# A minibinder against a MarR family regulator

The target was a DNA-binding transcriptional regulator of the MarR family, or possibly one domain of it. Its site was mostly helical, with nonpolar patches among polar and charged side chains.

Target sequence: MADGEHALDARQLHAWRVFIQMQEHLRSRIEQQLQASSGLSMADYSVLSVLAGAGSGRLRAHELGDKLGWEKSRLHHQLTRMTKRGLVERRAGPARAVHVELTDQGWAALTEAAPRHSAHVRELVMAPLTDQEVDQLAGISAKLLDRFQRSAP

Starting 93-residue minibinder: SSELKVKVLAATAPVTLEQVSKDVVKARVTVDGRTVDVYLRREDGKLVIEKSEGEGWTVTSHSSTARDGKSLHMILAQYGDEDAHFVVAQPED

Folding the sequences together gives this model.
């Protein structure tokens, strides 16, 4: 009784291990394709995409970090690398708030990379799945994400 | 020239297309159950936003030339804290 309450059963263990392996391989495949086709890391792409979503291509650094789910030091290092490559700029704003903005090169990099990334996701993930399986993936992912976000500080 | 054809190459939200006229295609973008209709018009071989219809939405675009010379258009839609974008190829005449 007590031993079974804490351990994953065979079905749960199988599902967990396959999910983890799938996640690790997915990240590796996406990273490789973005680098090969666009010269971008997955982290580069995430920053570009979130900034573009602001419409203006500009966000306060803390807002960008919150949307990415990144700690300040991780965000700082990433932005430093992207600034050196001309993809973003950092500017001081009111109350010493730092703003991050896409450059023209950053806009171009995202705009060129997005179709190739979308095609890769379609081929890698969506093509082998039925419409019903895609809906199930969305439903399961949303359920777990909702739980994770309810516990966030 | 022929009827304007728009192809969505990438999107962060559902986009459906409806031919409105020879030179206008409507792109309906859905974000979190809210929709905006973006009217894309062919003018002088270029794609422009004619108008958008959706209370509270802001729609803008950014055009760029890819490294292979292809002209691409990113359409950006924002409603409060929600946002989406999609990329279309410039139409050929």
């Amino acid at each position: 009784m007590a031993d079974g309450e804490h351990a994953l059963d065979a079905r749960q263990l199988h599902a967990w291990r396959v999910f983890i392996q799938m996640q690790e391989h997915l990240r590796s495949r996406i990273e490789q394709q973005l680098q090969a086709s666009s010269g971008l890391s997955m982290a580069d792409y995430s920053v570009l995409s979130v900034l573009a979503g602001a419409g203006s291509g500009r966000l306060r650094a803390h807002e960008l970090g919150d949307k990415l789910g990144w700690e300040k030091s991780r965000l700082h290092h990433q932005l430093t690398r992207m600034t050196k490559r001309g993809l973003v700029e950092r500017r001081a704003g009111p109350a010493r708030a730092v703003h991050v903005e896409l450059t023209d090169q950053g806009w171009a990099a995202l705009t060129e990379a997005a179709p190739r990334h979308s095609a890769h996701v379609r081929e890698l993930v969506m093509a082998p799945l039925t419409d019903q399986e895609v809906d199930q993936l969305a439903g399961i992912s949303a359920k777990l994400l909702d739980r994770f976000q309810r516990s966030a500080p | 020239s022929s009827e304007l054809k728009v192809k969505v190459l990438a999107a962060t939200a559902p986009v459906t297309l409806e031919q409105v006229s020879k030179d206008v295609v409507k792109a309906r973008v859905t974000v979190d159950g809210r929709t905006v209709d973006v009217y894309l018009r062919r003018e002088d071989g270029k794609l422009v936003i004619e108008k958008s219809e959706g209370e509270g939405w802001t729609v803008t675009s950014h055009s760029s030339t890819a490294r292979d010379g292809k002209s691409l258009h990113m359409i950006l839609a924002q409603y409060g804290d929600e946002d989406a974008h999609f990329v279309v190829a410039q139409p050929e005449d």

All structures and binding effects here were computed and would need experimental confirmation.

In the starting design, the binder's His62, Met74 and Leu76 lay against target Trp107, while its Leu9 and Val87 met target Pro115. Each new design was made from the best design so far.

## The strands facing target Trp107 and Pro115

Arg67→Ala with Val87→His reduced predicted binding relative to the start. Binder Arg67 had made a salt bridge with target Glu112 and a hydrogen bond to the target's Ser37 backbone; alanine kept neither. His87 reached target Thr111 and Ala114 as well as Pro115, but neighbouring binder residues lost packing. Either mutation could have been responsible, and neither was kept.

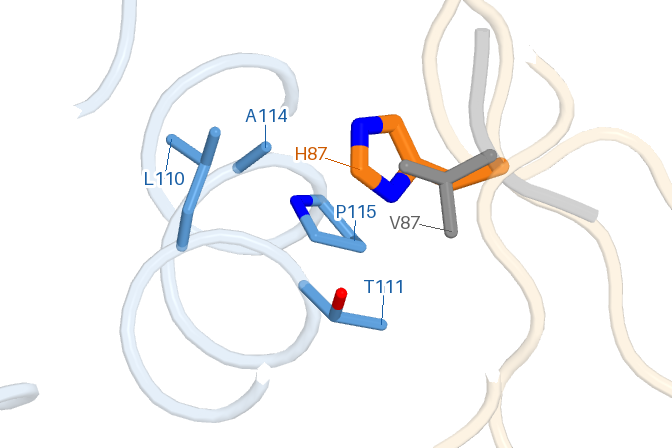
Val87→His, with the old side chain in gray, the new one in orange, and target Leu110, Thr111, Ala114 and Pro115 in blue. Here and below, any dashes link polar atoms that lie close in one sampled model; the text counts only contacts that most of the models share.

The Met74→Thr design's predicted grip was far looser than the start's. Methionine, on strand 7, had rested against target Trp107, Leu110 and Thr111. The mutant could not be placed reliably, but short, polar threonine probably failed to cover that patch.

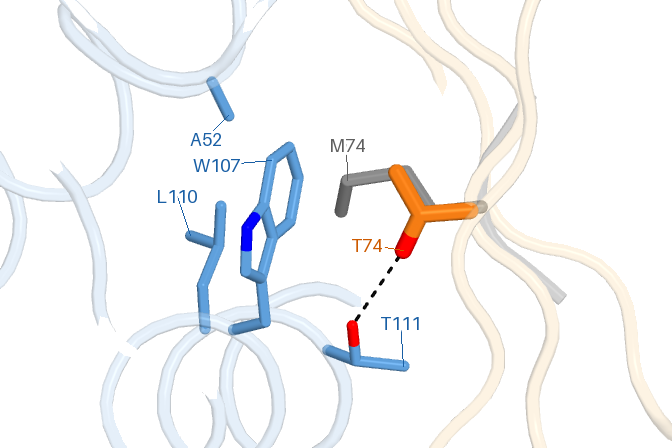
Met74→Thr beside target Ala52, Trp107, Leu110 and Thr111.

Following Ser64→Phe and Arg67→Asn, computed binding fell far below the start's, and the binder's position became uncertain. Ser64, on strand 6, had sat against target Ala108, where a phenyl ring may not have fitted. Asparagine also lacked the reach and charge that had paired Arg67 with target Glu112.

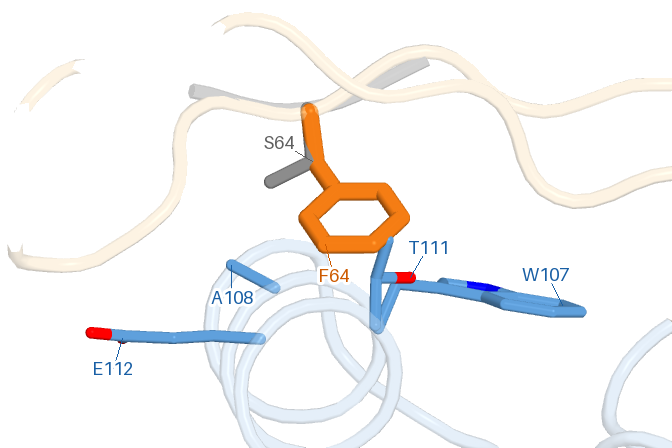
Ser64→Phe, overlaid on the earlier design's pose, with target Trp107, Ala108, Thr111 and Glu112.

The design carrying Leu76→Trp and Asp83→Gln was predicted to bind far more weakly than the start. Leu76 had touched target Ala52 and Trp107, and the loop residue Asp83 had touched target Gly53. Tryptophan may have crowded this corner, though no dependable complex emerged to show it.

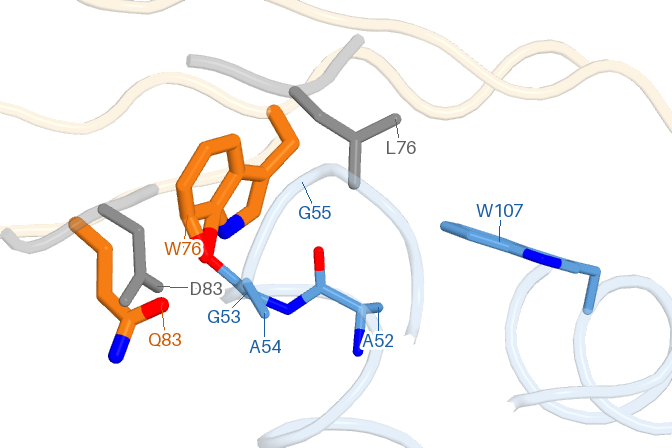
Leu76→Trp and Asp83→Gln near target Ala52, Gly53 and Trp107.

Leu9→Phe brought a large gain in predicted affinity and became the best design so far. Both side chains reached from strand 1 to target Pro115, and aromatic rings often stack well on proline. Other changes were distant: binder Asp83 traded target Gly53 for a salt bridge with target Lys67, and binder Ala84 made a backbone hydrogen bond to Gly53, while some contact with target Glu112 was lost. This resettling may have mattered more than the ring itself.

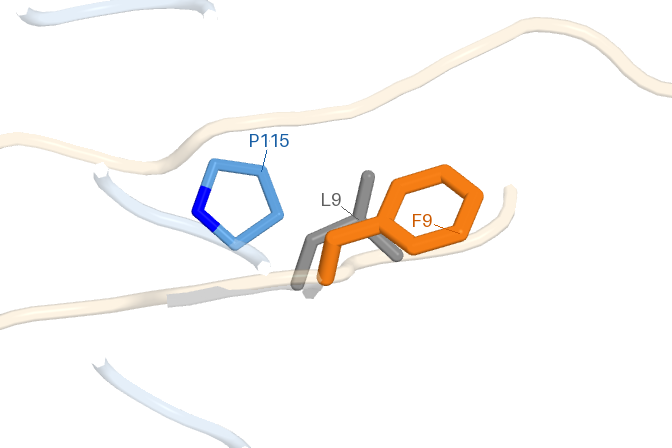
Leu9→Phe beside target Pro115.

The computed effect of Phe9→Leu with Ser71→Pro was a further improvement, and both were carried forward. The restored leucine still met target Pro115, and binder Arg67 regained its salt bridge with target Glu112. Position 71, on strand 7, made no lasting target contact as either residue. Yet Pro71 was now the only difference from the start, so it presumably helped indirectly, perhaps by restricting the backbone near the Arg67 loop.

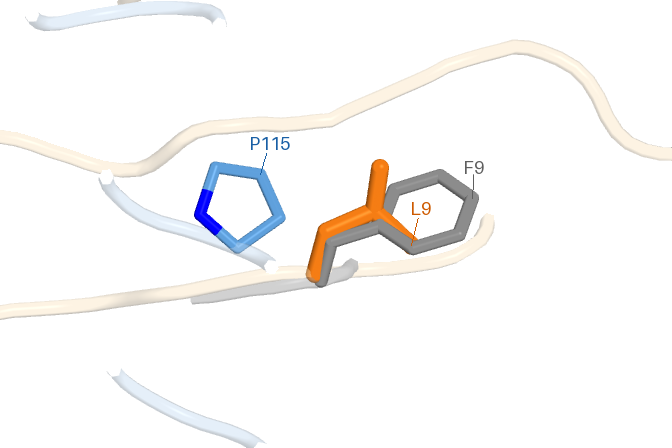
Phe9→Leu beside target Pro115.

## The Trp107 patch and the binder's Asp83 loop

His73→Thr with Met74→His sharply reduced predicted binding relative to the Pro71 design, leaving no trustworthy placement. His73 had only grazed target Thr111, whereas Met74 had covered target Trp107, Leu110 and Thr111. A polar ring at 74 was the likelier cause, given the earlier threonine result.

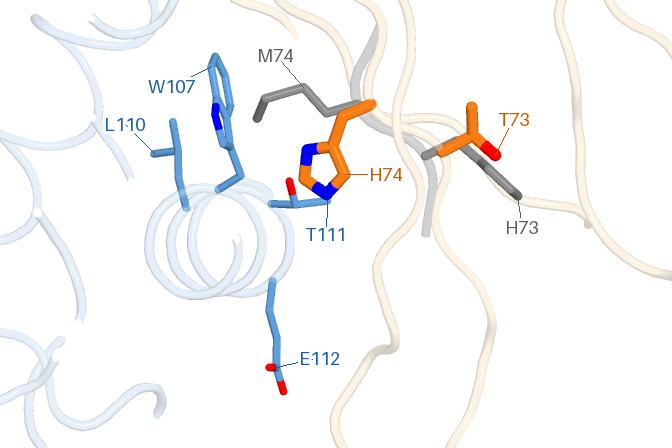
Met74→His and His73→Thr, overlaid on the earlier pose, with target Trp107, Leu110, Thr111 and Glu112.

With Leu9→Glu and Leu76→Gly, the modelled grip was much looser than that of the best design so far. Glu9 still touched target Pro115 but put a charge against a nonpolar ring, and Gly76 gave up leucine's contact with target Trp107. The binder's hydrogen bonds to the target backbone at Gly53 and Ala54 also disappeared, although one formed at Gly55. Both mutations plausibly cost hydrophobic burial.

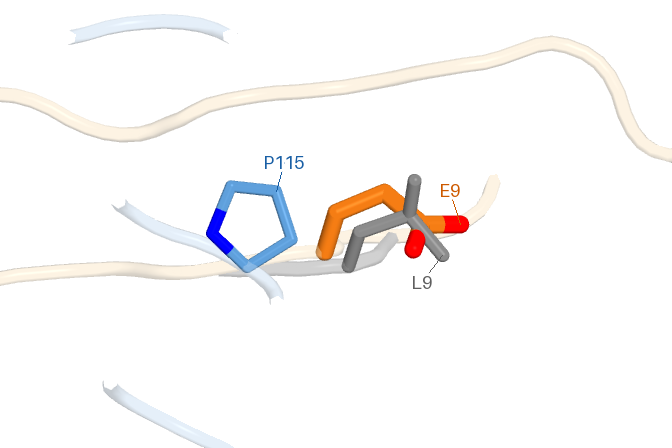
Leu9→Glu beside target Pro115.

After His62→Tyr and Asp83→Arg, predicted binding was greatly reduced. Tyr62 kept target Trp107 and added Ala108 and a hydrogen bond to the target's Asp104 backbone. Arg83 bonded to the target backbone at Ala54 and Gly55, but the charge reversal removed the salt bridge with target Lys67. The binder shifted, and its Gln78 and Ala84 lost their hydrogen bonds. The new contacts apparently did not repay those losses, and the Pro71 design stayed in place.

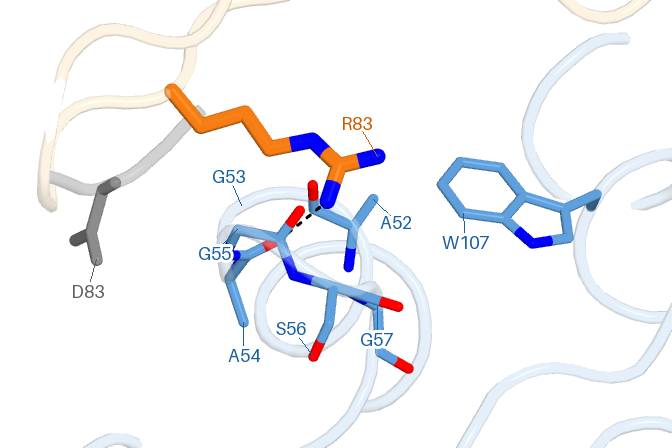
Asp83→Arg, with the old binder overlaid on the new pose, near target Ala52 through Gly57 and Trp107.

## Along the target's Thr111 and Glu112

The design with His73→Leu and Ala89→Val was predicted to bind more strongly than the best design so far, and replaced it. Neither new side chain, on strands 7 and 8 respectively, touched the target consistently. Binder Ser64, however, gained packing against target Thr111 and Glu112 and a hydrogen bond to the latter, while binder Arg67 lost its salt bridge. The contacts did not reveal how the mutations caused this; an adjustment within the binder's sheet was one possibility.

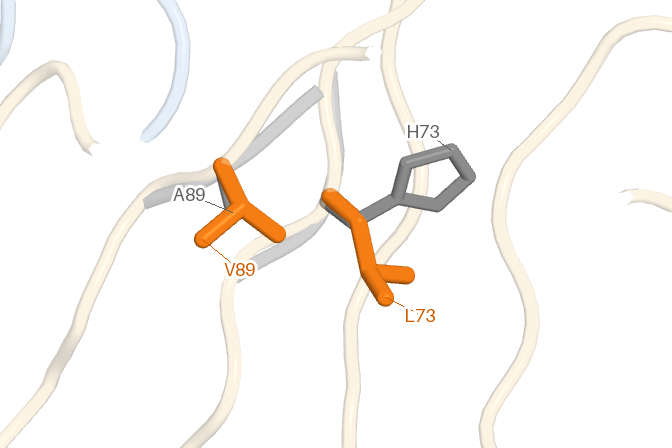
His73→Leu and Ala89→Val, with no target residue near enough to be drawn.

His62→Arg with Met74→Leu gave essentially no change in predicted affinity and was not adopted. Arg62 stayed against target Trp107 and added a salt bridge with target Asp104. Leu74 held target Trp107 and Thr111 but missed Leu110, and binder Ser64 lost its hydrogen bond. Gains and losses may have cancelled, with leucine preserving the nonpolar character that threonine and histidine had lacked.

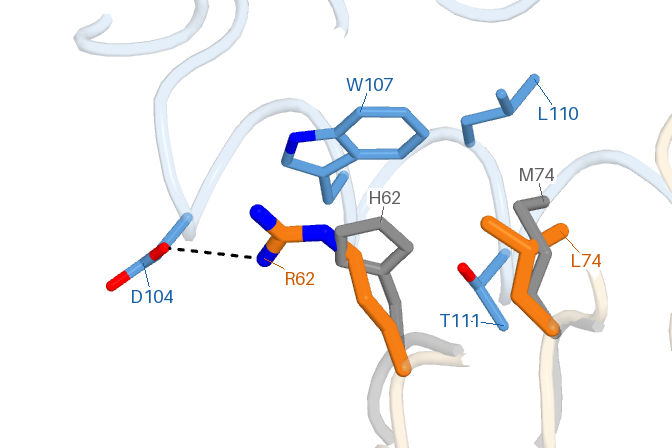
Met74→Leu and His62→Arg with target Asp104, Trp107, Leu110 and Thr111.

The effect of Ser64→Trp with Asp83→Gln, judged against the best design so far, was a large reduction in computed binding. No reliable complex was obtained. Tryptophan was probably too big for serine's place against target Ala108, Thr111 and Glu112, and neutral glutamine could not replace the salt bridge to target Lys67.

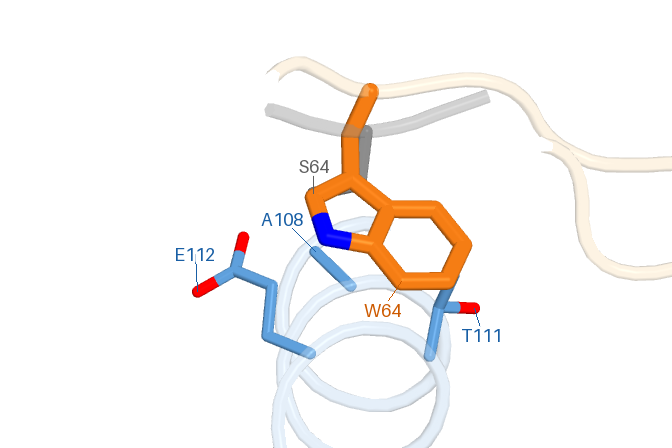
Ser64→Trp, overlaid on the earlier pose, with target Ala108, Thr111 and Glu112.

## The flanks of the site

Leu76→Met with Asp83→Thr also cut predicted binding heavily and left the binder's placement unresolved. Leu76 had fitted against target Gly55 and Trp107, where flexible methionine may have sat less well. Threonine again removed the charge facing target Lys67, so the two effects could not be separated.

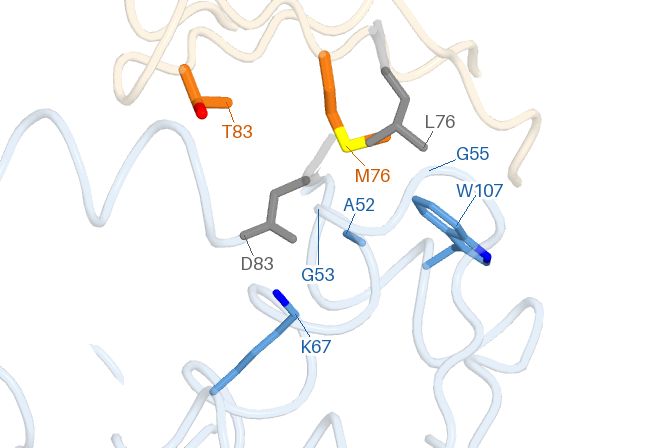
Leu76→Met and Asp83→Thr near target Gly53, Gly55, Lys67 and Trp107.

With Arg67→Lys in the binder, the expected grip was about as tight as before, so arginine was retained. Lysine kept the hydrogen bond to the target's Ser37 backbone and avoided arginine's close approach to the similarly charged target Arg116. That repulsion therefore seemed to cost little.

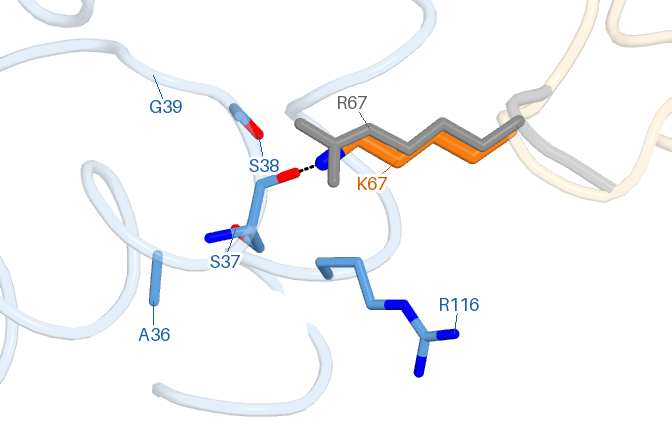
Binder Arg67→Lys beside target Ala36 through Gly39 and Arg116.

Following His62→Ile and Leu72→Lys, predicted binding was reduced, and neither was kept. Ile62 still met target Trp107. Lys72 made a salt bridge with target Glu112 and touched Pro115, but gave up leucine's contact with target Thr111, while binder Ser64 lost packing. The new charge pair may have been a poor exchange for close nonpolar contact, though isoleucine could also have contributed.

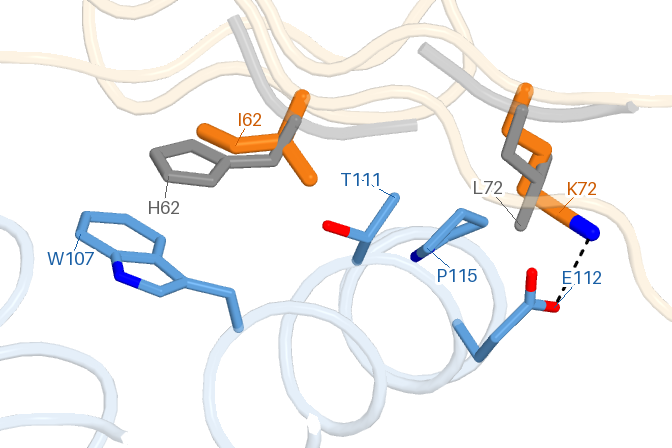
Leu72→Lys and His62→Ile with target Trp107, Thr111, Glu112 and Pro115.

## The whole interface

The best design overall carried Ser71→Pro, His73→Leu and Ala89→Val. It was predicted to bind far better than the start, with a confidently modelled interface.

Final sequence: SSELKVKVLAATAPVTLEQVSKDVVKARVTVDGRTVDVYLRREDGKLVIEKSEGEGWTVTSHSSTARDGKPLLMILAQYGDEDAHFVVVQPED

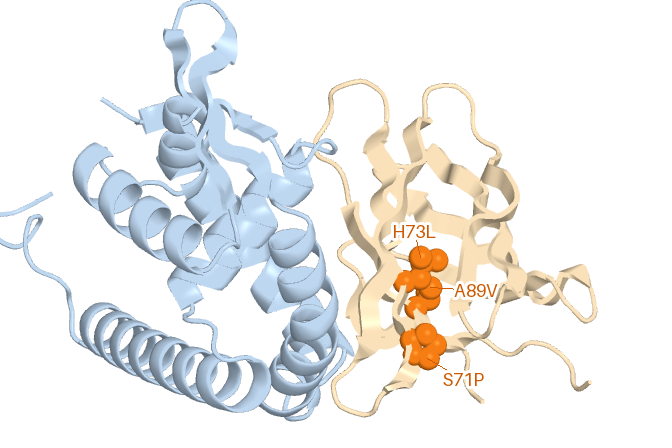
The final complex, with the target in pale blue, the binder in pale orange and side chains that differ from the start as orange spheres.

The predictions favored a largely nonpolar binder face along the target helix from Trp107 to Pro115. Binder Met74 and Leu76, alongside His62, covered the Trp107 end, and Leu72 covered the middle. Binder Leu9, Ala10, Phe86 and Val88 gathered around target Ala114 and Pro115. Position 9 accepted leucine or phenylalanine, and leucine at 74 was tolerated together with arginine at 62.

Around that face, the favored binder had a small hydrogen-bonding serine at 64, arginine or lysine at 67 reaching target Ser37, and aspartate at 83 opposite target Lys67. Its Gln78 and Ala84 bonded to the target backbone at Ala54 and Gly53.

The predictions disfavored polar residues at binder position 74, bulky rings at 64, and replacement of Leu76 or Asp83, although only Met74→Thr among these was tested alone. Added salt bridges did not reliably help. None of the retained mutations made steady target contact, so the predictions favored preserving the contact residues and refining the strand positions around them.